Substitutions at the interface between a nanobody and an ArsR family regulator

The target is an ArsR family transcriptional regulator from a Thermoplasmata archaeon, possibly one domain of it, with this sequence: MAKISLMGSIDDELELLERHIRMLRTLRENEPMGIIRLSEHLRIPQHKIRYSLRMLEKEGLIKPTPEGAICSPEAEKYIFELDEAIADAIVNLKRIRRMVRDSL

The binder is a nanobody of 119 residues, and its starting sequence was: QVKLEESGGGLVQAGRSLRLSCAASEHTDFDFAMGWFRQAPGKERESVAVISWNGGYTSYADSVKGRFTISRDNAKKTLYLQMNSLKPEDTAVYYCAAGFWDGSPDTSWGQGTQVTVSS

Structure prediction before any mutation:
Amino acid sequence: MAKISLMGSIDDELELLERHIRMLRTLRENEPMGIIRLSEHLRIPQHKIRYSLRMLEKEGLIKPTPEGAICSPEAEKYIFELDEAIADAIVNLKRIRRMVRDSL
Amino acid sequence: QVKLEESGGGLVQAGRSLRLSCAASEHTDFDFAMGWFRQAPGKERESVAVISWNGGYTSYADSVKGRFTISRDNAKKTLYLQMNSLKPEDTAVYYCAAGFWDGSPDTSWGQGTQVTVSS
Repeated sequence: MAKISLMGSIDDELELLERHIRMLRTLRENEPMGIIRLSEHLRIPQHKIRYSLRMLEKEGLIKPTPEGAICSPEAEKYIFELDEAIADAIVNLKRIRRMVRDSL
Repeated sequence: QVKLEESGGGLVQAGRSLRLSCAASEHTDFDFAMGWFRQAPGKERESVAVISWNGGYTSYADSVKGRFTISRDNAKKTLYLQMNSLKPEDTAVYYCAAGFWDGSPDTSWGQGTQVTVSS
């Protein structure tokens, strides 16, 4: 975990991304699920689950039902495409790290 | 927590229509899934209809499909239920709800509005 304030926002976004991936995987295997079941299954506080369900719905990755959330068909495509997006982010982070090292 | 207020209930004859409204508090962005539920005397609460945050997805109980329409006006922060061709079996207290309900404390419910359908 980075203690430097410049990295705090990035760490928060990575935590959120990991949570969303874990939630989508769990839903695919056990849907429908609501806040309580997701929170217990993932050991993540309910307020964080609620926030992430709202975000995933706005992205079109889940749909509401009376019994909880289910994955949309778009979620599988999103997961498969995510590997390339993460690879691109790693390239960008390596470039930025080199800039820091060149400044030493 | 979202504050919800239902209105539009009442006594109506079978075959007629009612429109329910649910107003959300002004301090919310109103960008979450919403639903209508109902509870008849001696029965458990059941889902009637749910709608996604932007209205792009809806789902209905089989007993109301083709008769009820859920909709939302996000600018007015208001949820609606248009109930046509009402039957005595539709008699219940109707509740609006926000969020992904499963008994979580974060689920917001209105106080309910009574709909009574007479023969």

Every structure and every binding effect described here was computed, and none was measured. Both chains are numbered sequentially as shown.

The site on the target combines helical residues, from Ile35 to Lys58, with a strand region from Ile62 to Ile70 and the loops beside them. It offers two kinds of surface. One is basic, with Arg50, Arg54 and Lys58, and has the acidic Glu57 among them. The other is greasy, with Ile35, Leu53, Ile62, Pro64 and Ala69. In the starting model, the binder's Asp29, Asp31 and Asp106 formed salt bridges with the target's arginines and Lys58, while its Phe100 sat against the greasy patch.

The first candidate carried Asp102 to Thr, in CDR3. One would expect it to bind the target more weakly than the starting design, which remained the best design so far. The Asp102 side chain had hydrogen-bonded to the backbone of the target's Ile35 and Ile36 and packed against Gly34 and Ile36. The threonine variant gave no reliable model of the complex, so its contacts are unknown. Threonine is polar but uncharged, and it probably could not replace those hydrogen bonds.

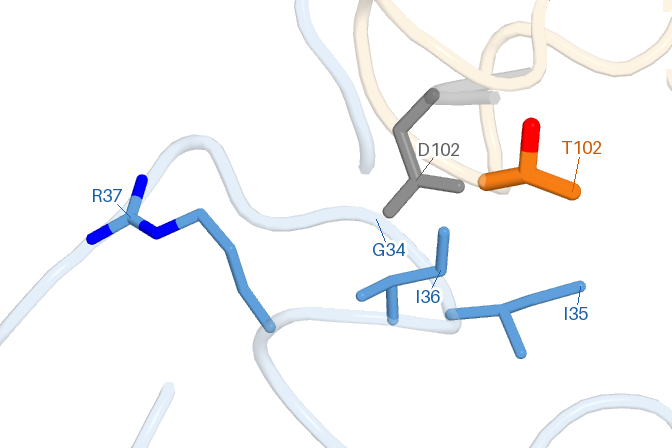
Asp102 to Thr in the binder, with the target's Gly34, Ile35, Ile36 and Arg37 in blue, the old side chain in gray and the new one in orange. Only one of the repeated predictions is pictured each time, with dashes for its possible hydrogen bonds; the text goes by what most predictions agree on, which may be fewer bonds.

The next candidate combined two CDR3 substitutions, Ser104 to Thr and Asp106 to Tyr. With both made, the interaction was predicted to be undermined, and the best design so far did not change. Ser104 had packed on the target's Ile36, and Asp106 had formed a salt bridge with Arg50. The new pose was not trustworthy. Tyrosine has no charge to pair with Arg50, which may have mattered, but the pair cannot be separated.

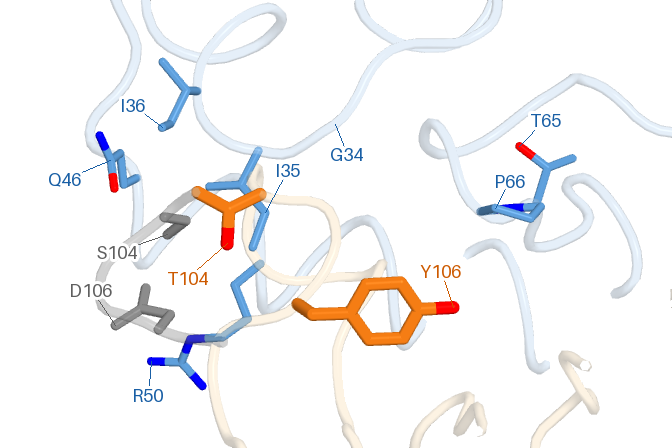
Ser104 to Thr and Asp106 to Tyr, laid onto the earlier design's pose, near the target's Ile36 and Arg50.

Another candidate brought together Ala33 to Ile in CDR1, Tyr57 to Asp in CDR2 and Phe100 to Tyr in CDR3. The complex was predicted to form less readily, so this candidate was not carried forward. Ala33 had touched the target's Pro64 and made a backbone hydrogen bond to Glu57. Tyr57 had lain against Lys63 and Pro64, and Phe100 had filled the greasy patch. No dependable pose came back. Aspartate is too small to replace the tyrosine's packing, a likely loss, though no single substitution can be blamed.

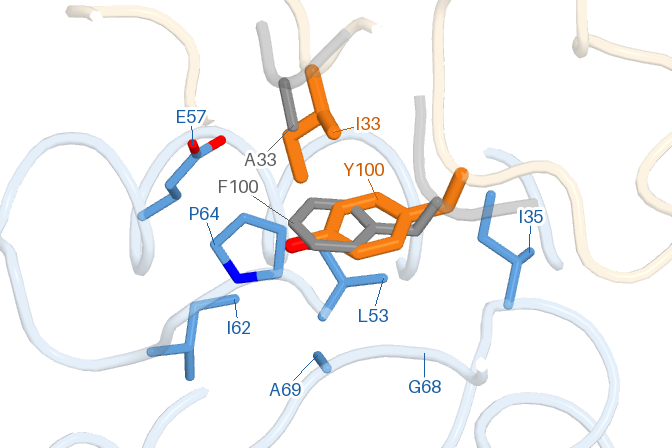
Phe100 to Tyr and Ala33 to Ile, with the target's Leu53, Glu57, Ile62, Pro64 and Ala69 among the residues drawn.

Trp53 to Gln, in CDR2, was then tried alone. Per the model, it probably impaired recognition of the target, and the starting design stayed in front. Trp53 had packed on the target's Glu57 and Lys58, and its backbone had hydrogen-bonded to Glu57. The glutamine variant's pose was too uncertain to read. Glutamine has no aromatic ring, so weaker packing is a reasonable inference.

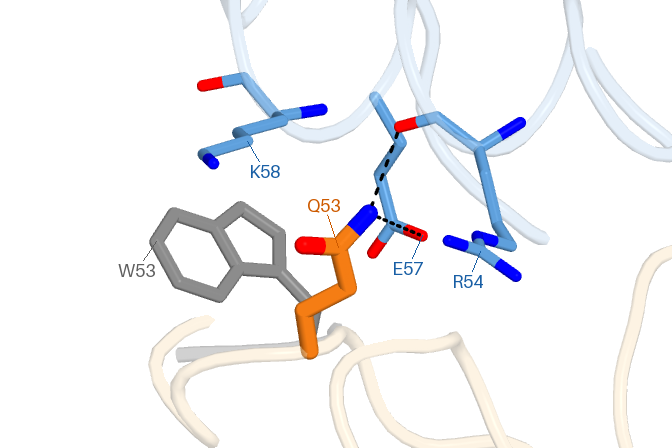
Trp53 to Gln, with the target's Arg54, Glu57 and Lys58.

The following candidate paired Asp31 to Ser in CDR1 with Asp106 to Gln in CDR3. One would expect it to bind the target far more weakly than the best design so far, which was kept. Asp31 had formed salt bridges with the target's Arg54 and Lys58, and Asp106 with Arg50. The variant's own contacts could not be modelled reliably. Both replacements are neutral, so lost charge pairing is the likely reason, with the shares unknown.

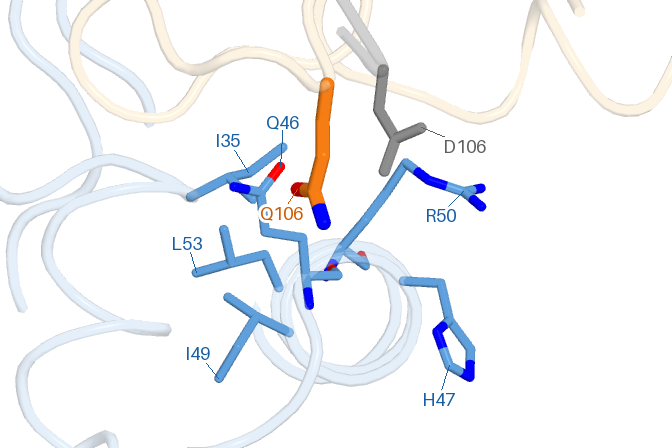
Asp106 to Gln, laid onto the earlier design's pose, near the target's Gln46, Arg50 and Leu53.

Asp102 to Tyr and Ser104 to Phe came next, both in CDR3. Once they were made, the interaction was predicted to be undermined, and the best design so far stood. Asp102 had held the target backbone at Ile35 and Ile36, and Ser104 had packed on Ile36. Again the pose was unreliable. Two bulky aromatic side chains may not fit where small ones had sat, but the effects were not separated.

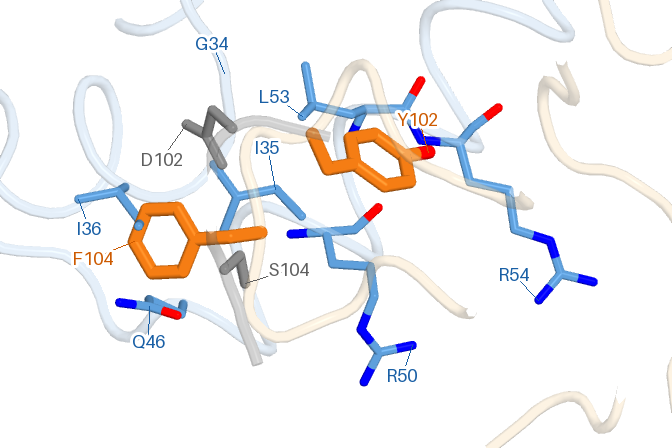
Asp102 to Tyr and Ser104 to Phe, laid onto the earlier design's pose, near the target's Gly34, Ile35, Ile36 and Arg50.

Tyr57 to Trp, in CDR2, was a single substitution. The complex was predicted to form more readily, and this candidate became the best design so far. Tyr57 had packed on the target's Lys63 and Pro64. Trp57 kept both contacts, and its side chain added a hydrogen bond to the backbone of Pro64. The larger aromatic surface, together with that bond, probably accounts for the gain.

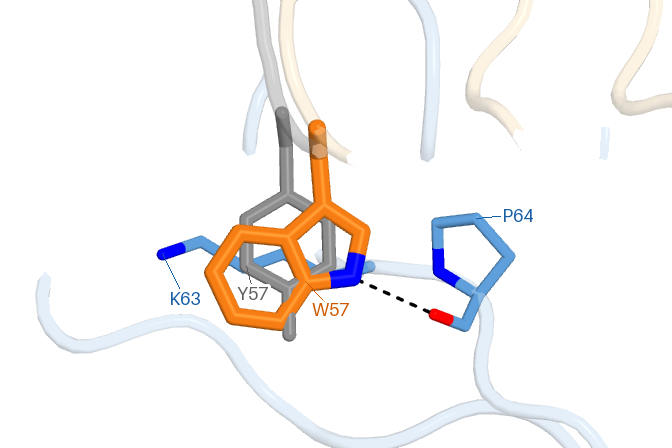
Tyr57 to Trp, with the target's Lys63 and Pro64.

Position 53 was then revisited with Trp53 to His. Per the model, this probably enhanced recognition of the target by a large margin, and the candidate was carried forward. His53 kept the packing on the target's Glu57 and Lys58 and the backbone hydrogen bond to Glu57. Its side chain added a second hydrogen bond to Glu57, a likely source of the gain. Nearby, Ala33 gained contact with Glu57, while Ser52 lost its contact with Pro64.

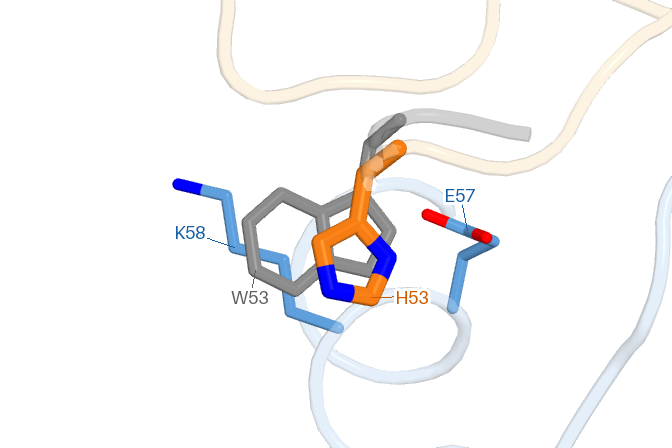
Trp53 to His, with the target's Glu57 and Lys58.

Gly56 to Glu in CDR2 and Gly99 to Asp in CDR3 were introduced together. One would expect this candidate to bind the target more tightly than its predecessor, and it became the best design so far. Neither glycine had touched the target steadily, and Glu56 did not either. Asp99, however, packed on the target's Arg50, formed a salt bridge with it and added a backbone hydrogen bond. Ser104 and Thr107 also gained hydrogen bonds to Arg50. Opposite charges make Asp99 the more plausible contributor, but the pair was never split.

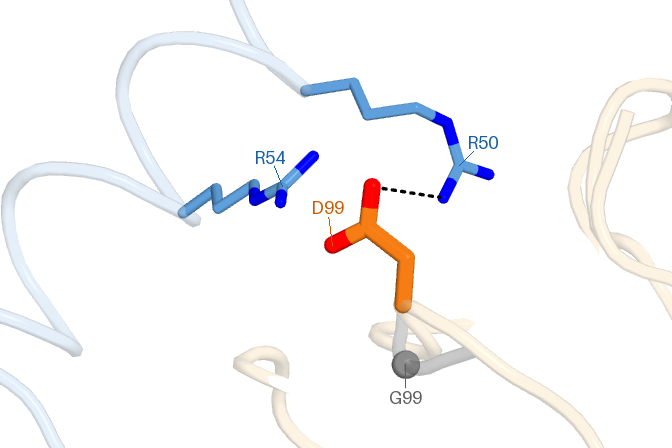
Gly99 to Asp, with the target's Arg50 and Arg54.

Ser59 to Ile in CDR2 was combined with Asp106 to Trp in CDR3. With both in place, the interaction was predicted to be badly undermined, and the best design so far was retained. Ile59 kept the serine's contact with the target's Thr65 and added Pro66. Trp106 packed on Ile35, Gln46 and Arg50 but gave up the salt bridge with Arg50. That lost charge pairing may have outweighed the extra packing.

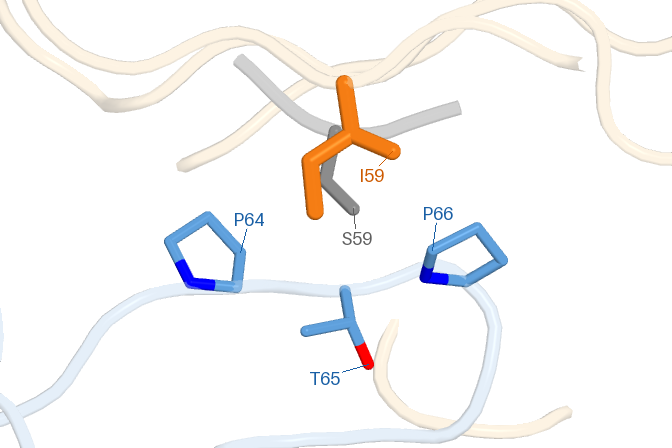
Ser59 to Ile, with the target's Pro64, Thr65 and Pro66.

The next candidate held Ser59 to Pro, Asp99 to Asn and Phe100 to Gln. The complex was predicted to form far less readily, and nothing was carried forward. Ser59 had packed on the target's Thr65 and Asp99 had paired with Arg50, while Phe100 by this stage had no steady contact with the target. The variant's pose could not be trusted. Asparagine lacks the charge needed for a salt bridge, a probable part of the loss.

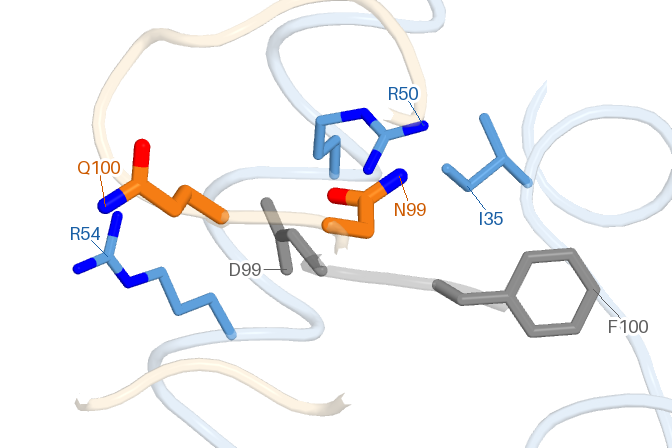
Asp99 to Asn and Phe100 to Gln, laid onto the earlier design's pose, near the target's Ile35, Arg50 and Arg54.

Phe32 to Asp, in CDR1, was tested alone. Per the model, it probably impaired recognition of the target, and the best design so far held its place. Phe32 had only grazed the target's Arg54, whereas Asp32 formed salt bridges with Arg54 and Lys58. Asp31 lost its own salt bridge with Arg54, and Ala33 its contact with Pro64. On paper the new contacts look favorable, so they do not explain the result.

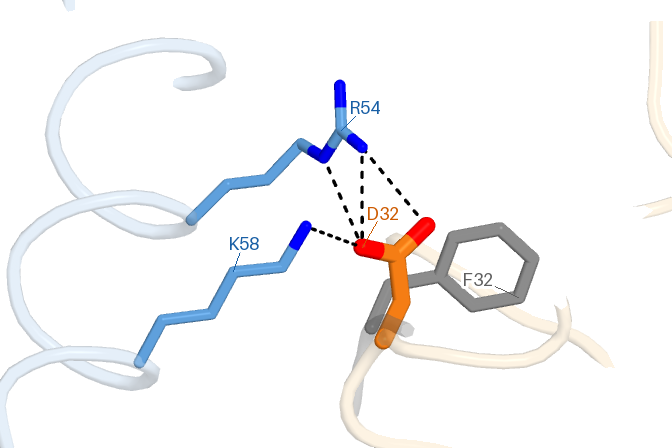
Phe32 to Asp, with the target's Arg54 and Lys58.

Phe32 to His then appeared alongside Ser104 to Lys. One would expect this candidate to bind the target more weakly than the best design so far, which was kept. His32 packed on the target's Arg54 and hydrogen-bonded to it. Lys104 still packed on Ile36 but lost the serine's contact with Ile35 and its hydrogen bond to Arg50. The lost packing may have contributed, though the two substitutions were not separated.

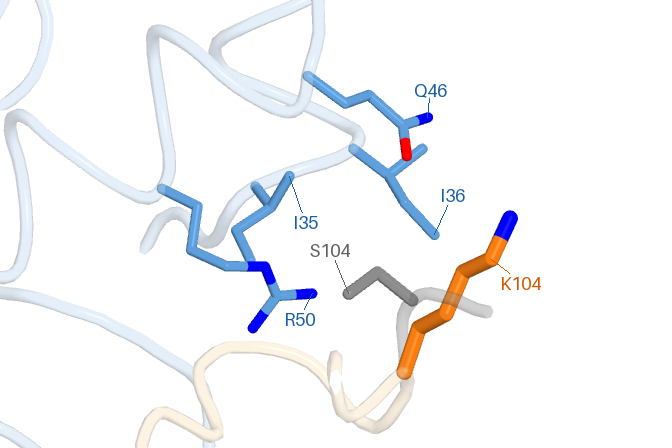
Ser104 to Lys, with the target's Ile35, Ile36, Gln46 and Arg50.

Three substitutions followed together: Phe32 to Gln in CDR1, and Phe100 to Pro and Gly103 to Thr in CDR3. With all three made, the interaction was predicted to be strengthened, and this became the best design so far. Gln32 packed on the target's Arg54, Pro100 only brushed Thr65, and Thr103 made no steady contact. Asp99 gained a salt bridge with Arg54, while Asp31 lost its own there. The contacts do not show which substitution helped.

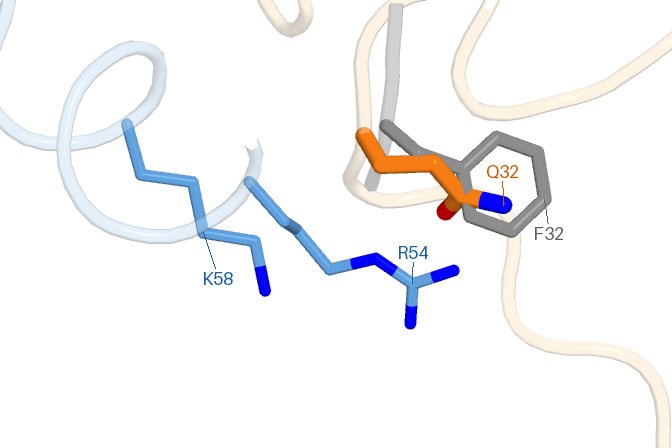
Phe32 to Gln, with the target's Arg54 and Lys58.

Trp101 to His, in CDR3, was a single substitution. The complex was predicted to form less readily, and the previous design was kept. By now Trp101 filled the greasy patch, touching the target's Ile35, Leu53, Glu57, Ile62, Pro64 and Ala69. His101 reached only Leu53, Pro64 and Ala69. Histidine is smaller and more polar, which probably suits this patch poorly.

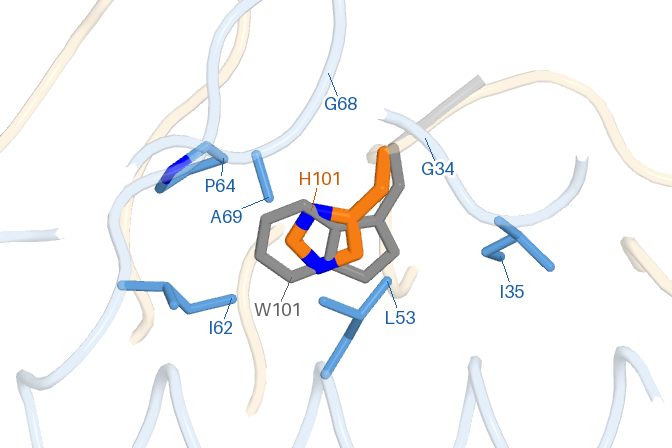
Trp101 to His, with the target's Ile35, Leu53, Ile62, Pro64 and Ala69 among the residues drawn.

Ser104 to Arg, also in CDR3, was another single substitution. Per the model, it probably left recognition of the target intact, and the best design so far was not replaced. Arg104 kept the packing on the target's Ile35 and Ile36 but lost the hydrogen bond to Arg50 and placed a like charge near it. The retained packing, with a new contact between Asp99 and Arg54, may have offset that cost.

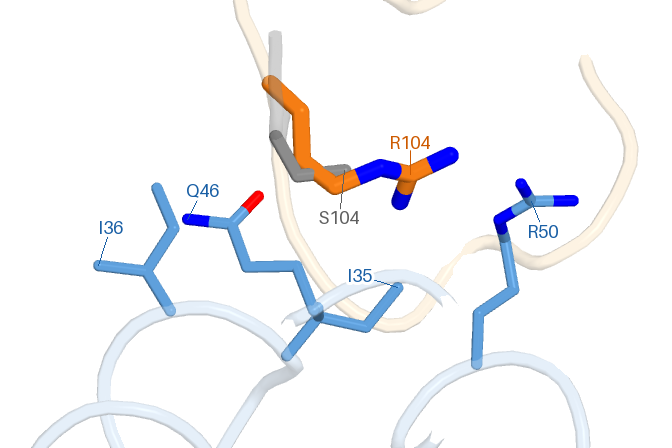
Ser104 to Arg, with the target's Ile35, Ile36, Gln46 and Arg50.

Asp29 to Gln in CDR1 was joined with His53 to Arg in CDR2. One would expect this candidate to bind the target far more weakly than the best design so far, which was retained. Asp29 had barely reached the target's Arg54, and Gln29 made no steady contact. Arg53 kept the packing on Glu57 and Lys58 and the backbone hydrogen bond, but lost the histidine side chain's bond to Glu57. That loss is a plausible reason, though Asp99 also lost its salt bridge with Arg50.

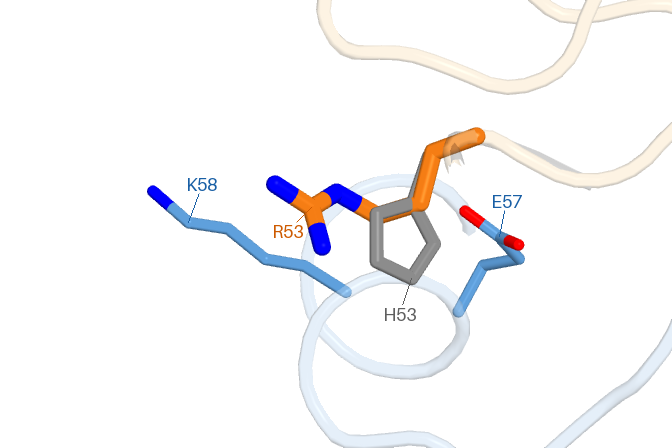
His53 to Arg, with the target's Glu57 and Lys58.

The overall best was therefore the candidate with Gln32, Pro100 and Thr103, which also carried Trp57, His53, Glu56 and Asp99. It was predicted to bind far better than the starting design, and its sequence was: QVKLEESGGGLVQAGRSLRLSCAASEHTDFDQAMGWFRQAPGKERESVAVISHNGEWTSYADSVKGRFTISRDNAKKTLYLQMNSLKPEDTAVYYCAADPWDTSPDTSWGQGTQVTVSS

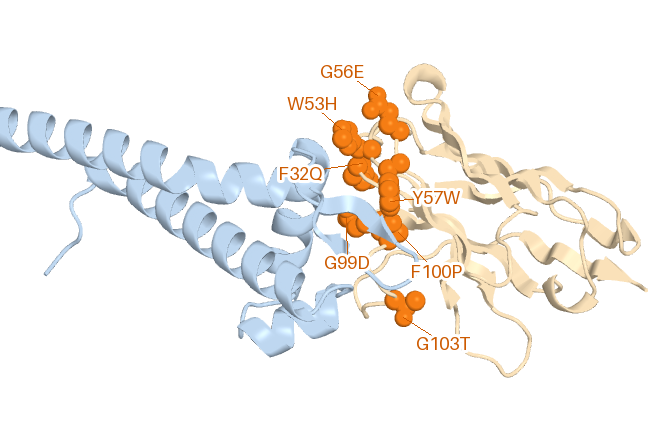
The whole final complex, with the target in pale blue, the binder in pale orange and the side chains that differ from the start as orange spheres.

Taken together, the predictions favor a binder that meets this target's basic helix with acids and its greasy patch with a large aromatic. Position 99 favors aspartate, which pairs with Arg50 and Arg54, and Asp31 pairs with Lys58. Neutral replacements at both positions appeared only in poor combinations, so their separate costs are unknown. More acid is not always better, since Asp32 was predicted to weaken binding despite its new salt bridges. Asp102 is best kept for its hold on the target backbone at Ile35 and Ile36.

Position 53 favors histidine, which both packs on and hydrogen-bonds to Glu57; glutamine did worse than tryptophan there, and arginine fared badly in company. Position 57 favors tryptophan against Lys63 and Pro64, and position 101 favors tryptophan over histidine in the greasy patch. Position 104 accepts serine or arginine about equally, while threonine, phenylalanine and lysine appeared only in weaker combinations. Replacing Asp106 never helped, but always alongside another substitution, and it makes no steady contact in the final model, so keeping it is the cautious choice.